# Varying an antibody Fv against an archaeal DUF1805 protein

Target, a DUF1805 domain-containing protein from Archaea, possibly one domain of it: MAVVTDAGMVGCGAFDVDALEKFGYPAARVKPAGSASSIETVEDLLRGEIKGANRSACERGVAVGMTGREALDRL

Starting antibody Fv: VH: QVQLVESGGGVVQPGRSLRLSCAASGFDVDDYEMHWVRQAPGKGLEWVAVIWVGEDLTYYTDSVKGRFTISRDNSKNTLYLQMNTLRAEDTAVYYCARVLLVRTPRAHRYMDVWGKGTTVTVSS VL: DIQMTQSPSSLSASVGDRVTITCRASQSVGTDLNWYQQKPGKAPKLLIYAASSLQSGVPSRFSGSGSGTDFTLTISSLQPEDFATYYCQQQYRMPLTFGGGTKVEIK

The predicted pose of the binder on its target:
Amino acid sequence: MAVVTDAGMVGCGAFDVDALEKFGYPAARVKPAGSASSIETVEDLLRGEIKGANRSACERGVAVGMTGREALDRL
Amino acid sequence: QVQLVESGGGVVQPGRSLRLSCAASGFDVDDYEMHWVRQAPGKGLEWVAVIWVGEDLTYYTDSVKGRFTISRDNSKNTLYLQMNTLRAEDTAVYYCARVLLVRTPRAHRYMDVWGKGTTVTVSS
Amino acid sequence: DIQMTQSPSSLSASVGDRVTITCRASQSVGTDLNWYQQKPGKAPKLLIYAASSLQSGVPSRFSGSGSGTDFTLTISSLQPEDFATYYCQQQYRMPLTFGGGTKVEIK
Repeated sequence: MAVVTDAGMVGCGAFDVDALEKFGYPAARVKPAGSASSIETVEDLLRGEIKGANRSACERGVAVGMTGREALDRL
Repeated sequence: QVQLVESGGGVVQPGRSLRLSCAASGFDVDDYEMHWVRQAPGKGLEWVAVIWVGEDLTYYTDSVKGRFTISRDNSKNTLYLQMNTLRAEDTAVYYCARVLLVRTPRAHRYMDVWGKGTTVTVSS
Repeated sequence: DIQMTQSPSSLSASVGDRVTITCRASQSVGTDLNWYQQKPGKAPKLLIYAASSLQSGVPSRFSGSGSGTDFTLTISSLQPEDFATYYCQQQYRMPLTFGGGTKVEIK
């Protein structure tokens, strides 16, 4: 599961954000946060915690420790 | 006590190299986003470089890309700035800074700890 | 790159005066705007983060406001120890950028 914006994406933990950096595509991945045990819905993704981000996402202000929503606001 | 102390500044000729060190105490340098910021004599603050948490990804201001390298050594708890091909316009006080991420309830990031600075003078 | 324009570049004021410093971003930075104080010969010190949040240990006479592109730092009653240069800084996108600074001198 992933949410895509005009500039980039936030996805679940299965996404290879480093591979997407080869194309300069801003990407980050989340882990479950709060009461969620997995990323099953868009809302789970938005509440999830960023655990990895590629350079293009970091340049746009995405940081480890943000929520998925906060990261998407930068993308 | 959380502290950053820079060293390695000096007077060098254009085209030469210098390595700055930033020794951290009271925290692990790997756990935080770390930056270099410089200030030319009588001028404002200029951001230079970042090294991010986890992946050791880096980014640089345009004027130093290809010449400067930010890095860290976990065993020495030290951040470095390798400055190659120095130019007169690189003359500045160089600060290292730690960025803290605070959540209340939204994430906010800022440079919460700065070193004392080390002076680099590039002149013939 | 996001340009940060501070105004004024310098000012002189008396103890007790209300001082206002402005910062304008060339594009929206949301509330990812920090204010730093720098005294001569010293490193910068954080005053305000997230546009309006006061850092722990900073006197309540300092306040920040704004979002998007227009931001203000206010010192409600200037004290002798407030002689310094003040910088805004956007934390929204790389490269991080500072305003040009505002030097505050006490008469």

Numbering is sequential along each chain. The site spanned a target strand (A53, N54), a helix (R55, C58, E59, R60), a loop (G61, A63–M66) and another helical stretch (E70, D73, R74). CDR-H2 and CDR-L3 met the first helix, CDR-H3 ran along the loop to E70, and CDR-L1 reached R74.

All structures and binding effects here came from computation, with nothing measured. Each variant was made from and compared with the reference, the best design up to that point.

## CDR-H3 and its neighbours along the target loop

The first variant combined heavy-chain E55→G, P105→E, R109→K and Y110→F. Only R109 had held a steady contact, against target A63. Computed binding went down. K109 only grazed A63, E105 brushed target E70, and heavy-chain L101 left target G65. An acid beside E70 may have been unfavourable, but no change could be singled out.

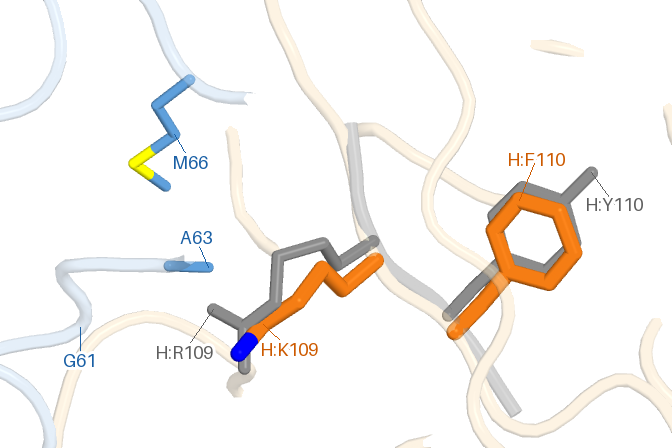
Heavy-chain R109→K and Y110→F near target G61, A63 and M66, with old side chains gray, new ones orange and target residues blue. These views use one predicted model apiece and draw its polar contacts as dashes; the text follows the consensus of the predictions, so the two can differ.

Next came heavy-chain T58→W, L101→H and R106→A with light-chain R93→K. The T58 backbone had hydrogen-bonded to target R55, L101 had rested on target G65, and R106 and R93 had sat near the like charges of target R74 and R60, respectively. This variant ranked far lower. W58 added packing against R55, but the other new side chains made only glancing contact. Losing the leucine's fit was one possible cause.

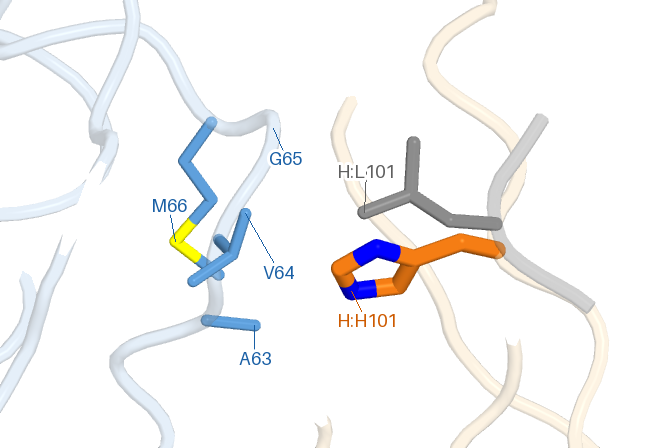
Heavy-chain L101→H beside target A63, V64, G65 and M66.

Heavy-chain Y59→F, A107→R and R109→M were joined by light-chain Y92→F. Y59 had leaned on target E59, the A107 backbone had bonded to target E70, R109 had touched target A63, and Y92 had skimmed target R60 and G61. Computed binding fell steeply. The variant could not be placed reliably on the target, so contacts offered no explanation.

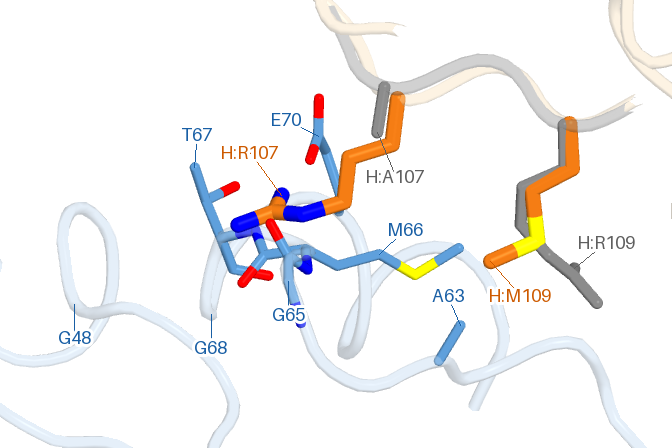
Heavy-chain A107→R and R109→M, laid onto the earlier design's pose near target A63, G65, M66 and E70.

Heavy-chain A107→Y, made alone, enlarged the residue whose backbone bonded to target E70. It ranked lower. Tyrosine kept that bond and lay against target G65, M66 and E70, but heavy-chain W52 lost target E59 and heavy-chain L101 lost G65. The ring probably gained its contacts by displacing others.

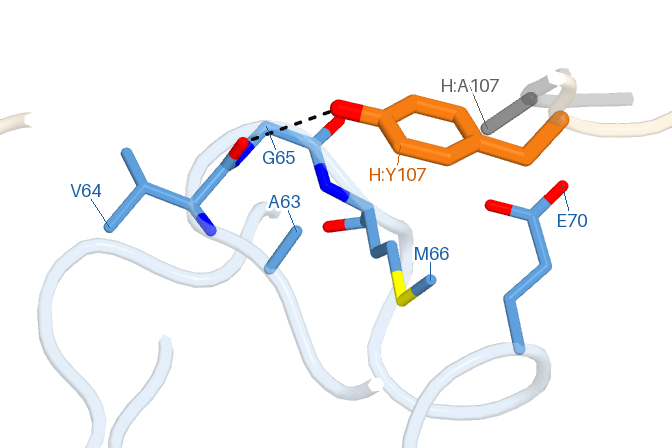
Heavy-chain A107→Y against target G65, M66 and E70.

Heavy-chain R109→K, on its own, altered the side chain resting on target A63. Computed binding went up, and this became the reference. Lysine only brushed target G61 and A63, but heavy-chain V53 now met target V64, and heavy-chain L101 moved from target G65 to M66. The slimmer cation may have let its neighbours settle closer. The first variant's loss thus seemed to arise from its other changes.

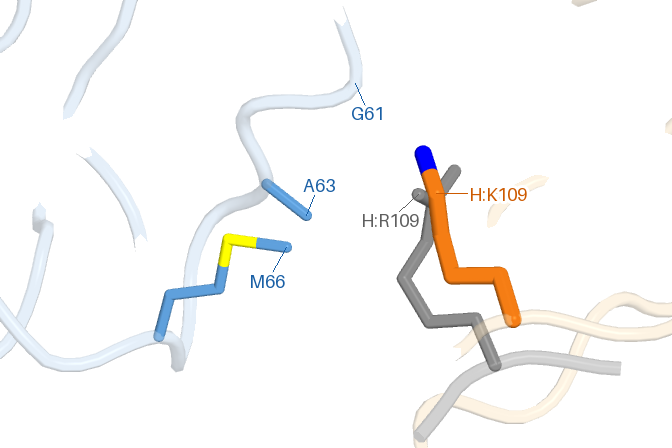
Heavy-chain R109→K near target G61, A63 and M66.

## CDR-H2 and CDR-L3 around the target's R55–R60 helix

Heavy-chain E55→G removed an acid that, in the new reference, sat near target D18. The variant ranked lower. Glycine made no steady contact, and relieving the like-charge pairing should have helped, so the contacts did not explain the result. Glycine may have loosened CDR-H2.

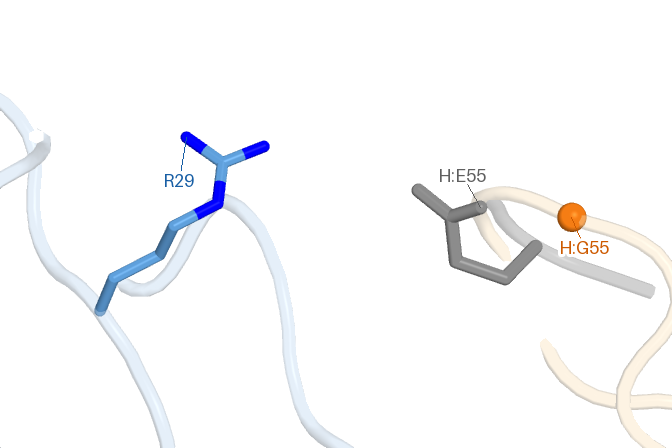
Heavy-chain E55→G, shown with target R29.

Light-chain R93 lay against target R60 despite their shared charge. With R93→K, computed binding stayed about level, and the reference stood. Lysine left R60 and grazed target E59, so lost packing and reduced repulsion may have cancelled.

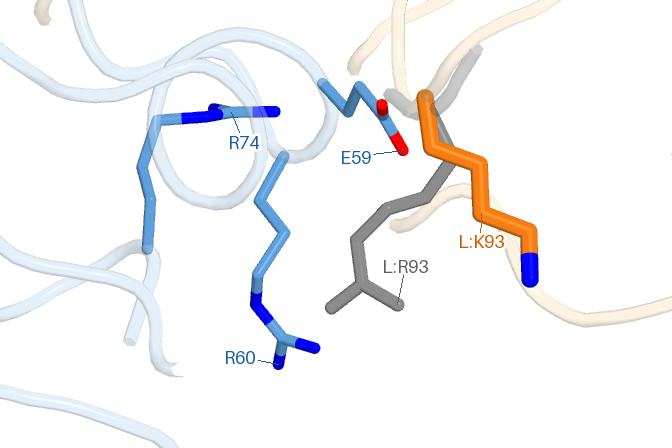
Light-chain R93→K among target E59, R60 and R74.

Heavy-chain Y59→R replaced the ring resting on target E59. This variant ranked higher and took over as the reference. Arginine preserved the packing and added a salt bridge to E59, the likely source of the gain. Heavy-chain L101 also regained target G65 and light-chain R93 bonded to the backbone of target R60, while heavy-chain L57 lost target N54.

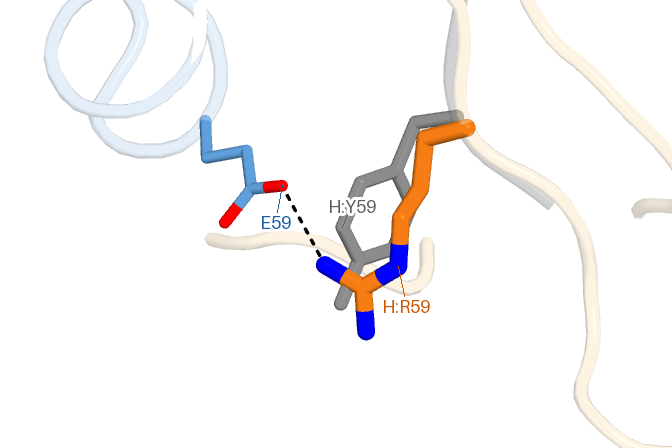
Heavy-chain Y59→R beside target E59.

## The heavy-chain loops over target G61 to E70

Heavy-chain R103→F changed a residue that bonded to the backbone of target G65, touched M66 and formed a salt bridge with E70. Computed binding dropped sharply. Phenylalanine merely lay against E70, and light-chain D32 lost its salt bridge to target R74. A nonpolar ring probably covered the E70 carboxylate without offering it a hydrogen bond.

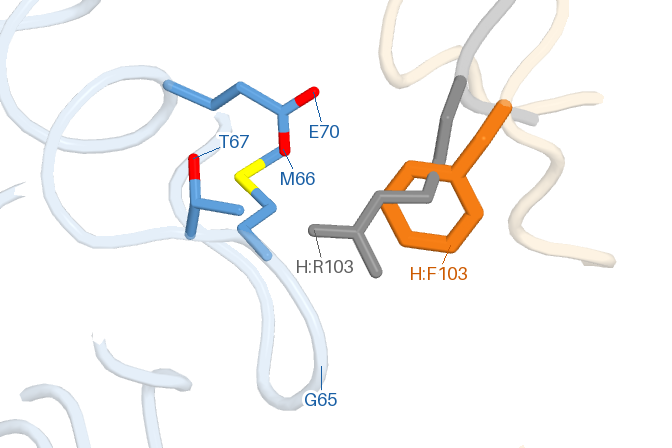
Heavy-chain R103→F near target G65, M66, T67 and E70.

At heavy-chain V53, which touched target V64, the change was V53→F. It ranked lower. The ring reached nothing beyond V64, while heavy-chain R106 came near the like charge of target R74. The extra bulk may have shifted the fit without adding useful contact.

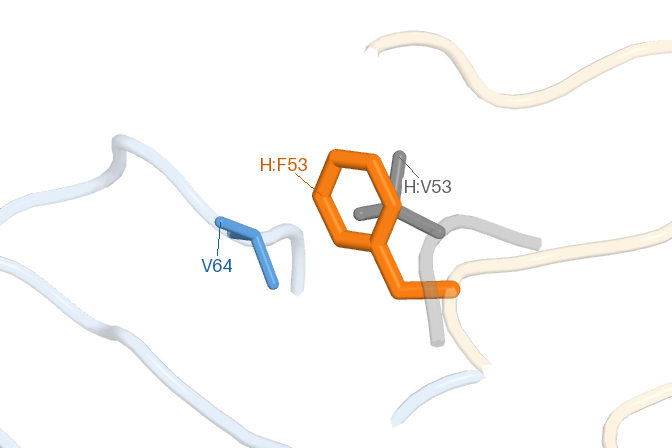
Heavy-chain V53→F against target V64.

Heavy-chain R103→H and T104→G were combined with light-chain S53→T and M94→S. R103 had engaged target G65, M66 and E70, and M94 had held target E59 through packing and a backbone-to-backbone hydrogen bond. T104 and S53 had no steady contacts. Computed binding rose, and the whole set passed into the reference.

H103 and the G104 backbone both hydrogen-bonded to E70, S94 kept the E59 contacts, and T53 stayed clear. Heavy-chain R106 reached target D73, though near R74, and heavy-chain K109 bonded to the backbone of target G61. Light-chain R93 lost its bond to target R60. Glycine may have let CDR-H3 curl around E70, but no single change could be credited.

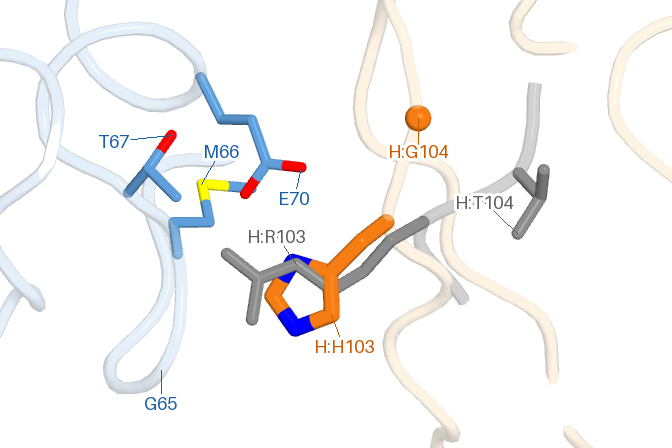
Heavy-chain R103→H and T104→G near target G65, M66, T67 and E70.

Heavy-chain L101→G removed the side chain covering target G65 and M66. The variant ranked far lower. Glycine made no steady contact, and heavy-chain R106 lost its packing and salt bridge with target D73. Leucine likely supplied nonpolar contact and also braced CDR-H3.

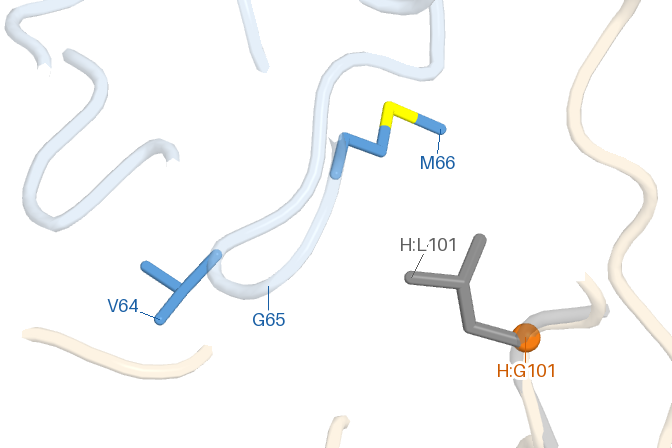
Heavy-chain L101→G beside target V64, G65 and M66.

Heavy-chain A107 now nestled against target M66 and E70, its backbone bonded to target R74. A107→K sent computed binding far down. Lysine kept those contacts and added a salt bridge and backbone bond to E70, but heavy-chain H103 and G104 lost their hold on that residue. The long side chain apparently displaced E70's existing partners.

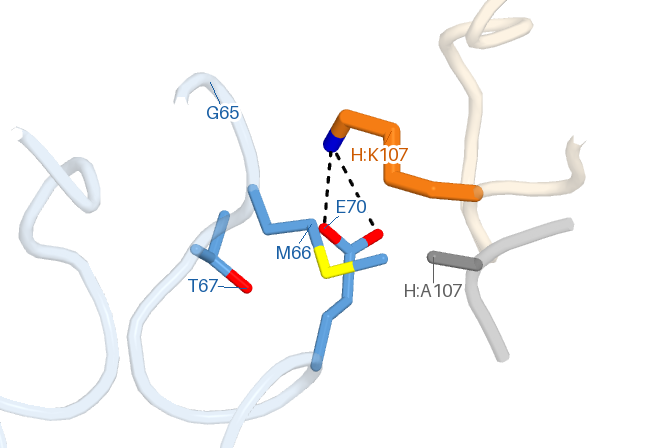
Heavy-chain A107→K near target G65, M66, T67 and E70.

Heavy-chain K109→P replaced the lysine that touched target G61 and bonded to its backbone. This ranked much lower. Proline only skimmed target R74, heavy-chain L101 lost target G65, and heavy-chain G104 lost target E70. Proline cannot donate a hydrogen bond, and its rigid ring probably distorted the loop.

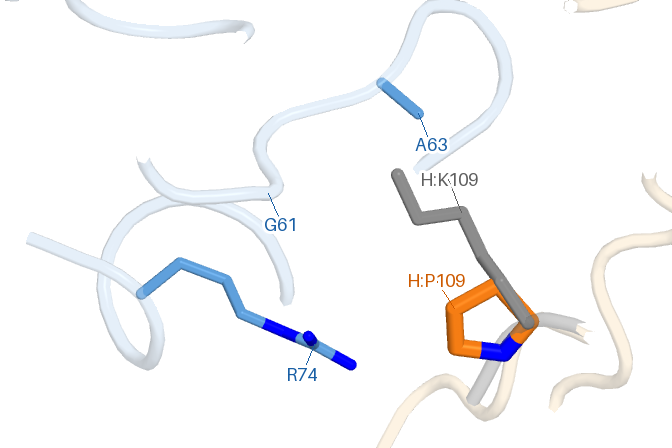
Heavy-chain K109→P with target G61, A63 and R74.

Heavy-chain A107→R altered the alanine lying against target M66 and E70 and bonded to R74. Computed binding went down steeply. Arginine formed a salt bridge with E70 but gave up M66, and heavy-chain H103 and G104 let go of E70. Together with tyrosine and lysine, this suggested little spare room at this position.

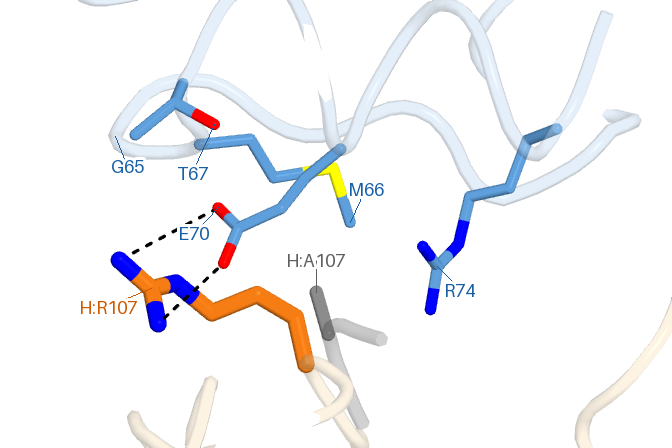
Heavy-chain A107→R among target G65, M66, E70 and R74.

## The charged residues at target R74 and E59

Light-chain D32→N neutralised the salt-bridge partner of target R74. The ranking barely moved, and the reference was kept. Asparagine hydrogen-bonded to R74, as did the backbones of light-chain Q91 and Y92, while heavy-chain R106 no longer crowded it. These gains plausibly offset the lost charge pair.

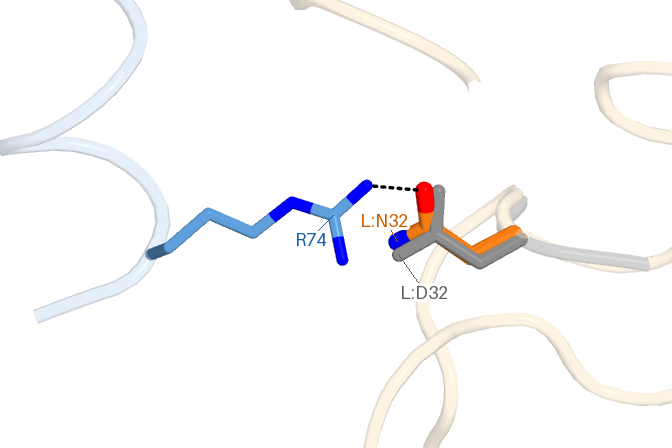
Light-chain D32→N beside target R74.

Heavy-chain R106→Y came with light-chain Q91→V, Y92→W and R93→S. R106 had formed a salt bridge with target D73 close to R74, Q91 had grazed target R74, Y92 had skimmed target E59–G61 and R74, and R93 had leaned on target R60. The variant ranked far lower. W92 settled against R74, but the other new residues made only faint contact. Heavy-chain G104 and K109 lost their bonds to target E70 and G61. Losing these and the D73 bridge may have mattered, though the changes could not be separated.

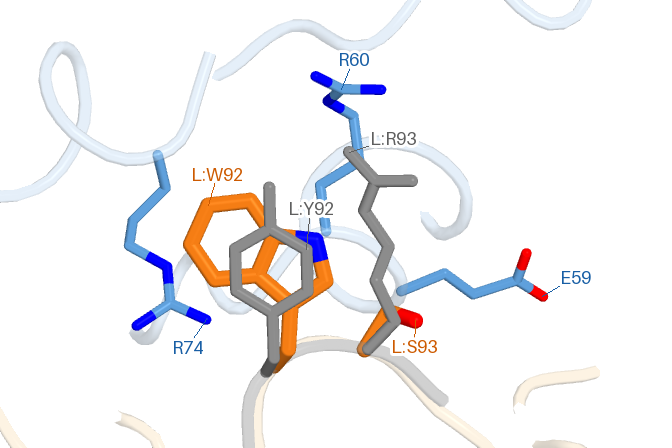
Light-chain Y92→W and R93→S near target E59, R60 and R74.

Heavy-chain R59→K swapped the cation that lay against target E59 and paired with its charge. Computed binding was essentially unchanged, and arginine stayed. Lysine kept both interactions, although heavy-chain R106 lost its packing against target D73. Either long cation seemed to suit E59.

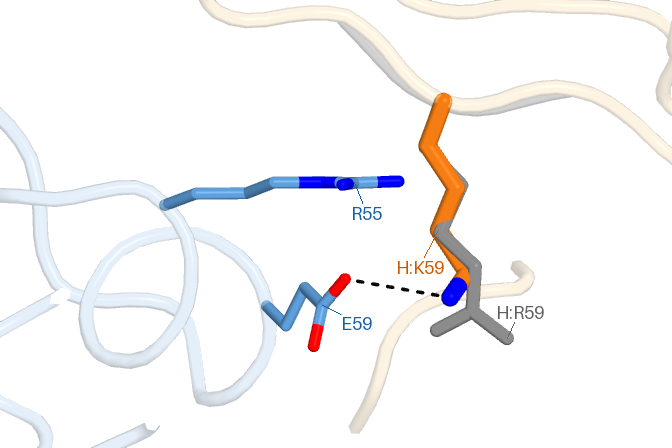
Heavy-chain R59→K near target R55 and E59.

## The whole interface

The best design carried heavy-chain Y59→R, R103→H, T104→G and R109→K with light-chain S53→T and M94→S. It ranked far higher than the start, and its interface was predicted with confidence.

Final Fv: VH: QVQLVESGGGVVQPGRSLRLSCAASGFDVDDYEMHWVRQAPGKGLEWVAVIWVGEDLTRYTDSVKGRFTISRDNSKNTLYLQMNTLRAEDTAVYYCARVLLVHGPRAHKYMDVWGKGTTVTVSS VL: DIQMTQSPSSLSASVGDRVTITCRASQSVGTDLNWYQQKPGKAPKLLIYAASTLQSGVPSRFSGSGSGTDFTLTISSLQPEDFATYYCQQQYRSPLTFGGGTKVEIK

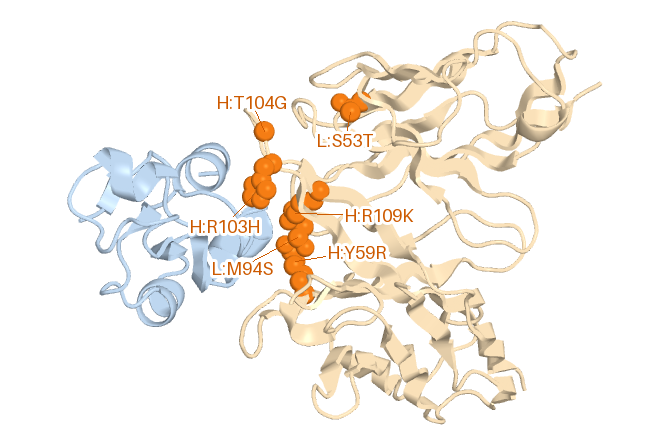
The final complex, with the target pale blue, the binder pale orange and side chains differing from the start as orange spheres.

At the target's first helix, the predictions favored arginine or lysine at heavy-chain 59 to pair with target E59. Heavy-chain W52 and L57 and light-chain S94 flanked that pair. Along the target loop, they favored heavy-chain V53 on V64, L101 over G65 and M66, and K109 at G61.

Target E70 was best served by hydrogen-bond donors, with heavy-chain H103 and the G104 backbone favored as part of a combined change, beside a small A107. Heavy-chain R106 paired with target D73, and target R74 accepted either aspartate or asparagine at light-chain 32.

In the heavy chain, the predictions argued against glycine at 55 or 101, phenylalanine at 53 or 103, proline at 109 and large side chains at 107, where even a new salt bridge did not make up for the contacts it displaced.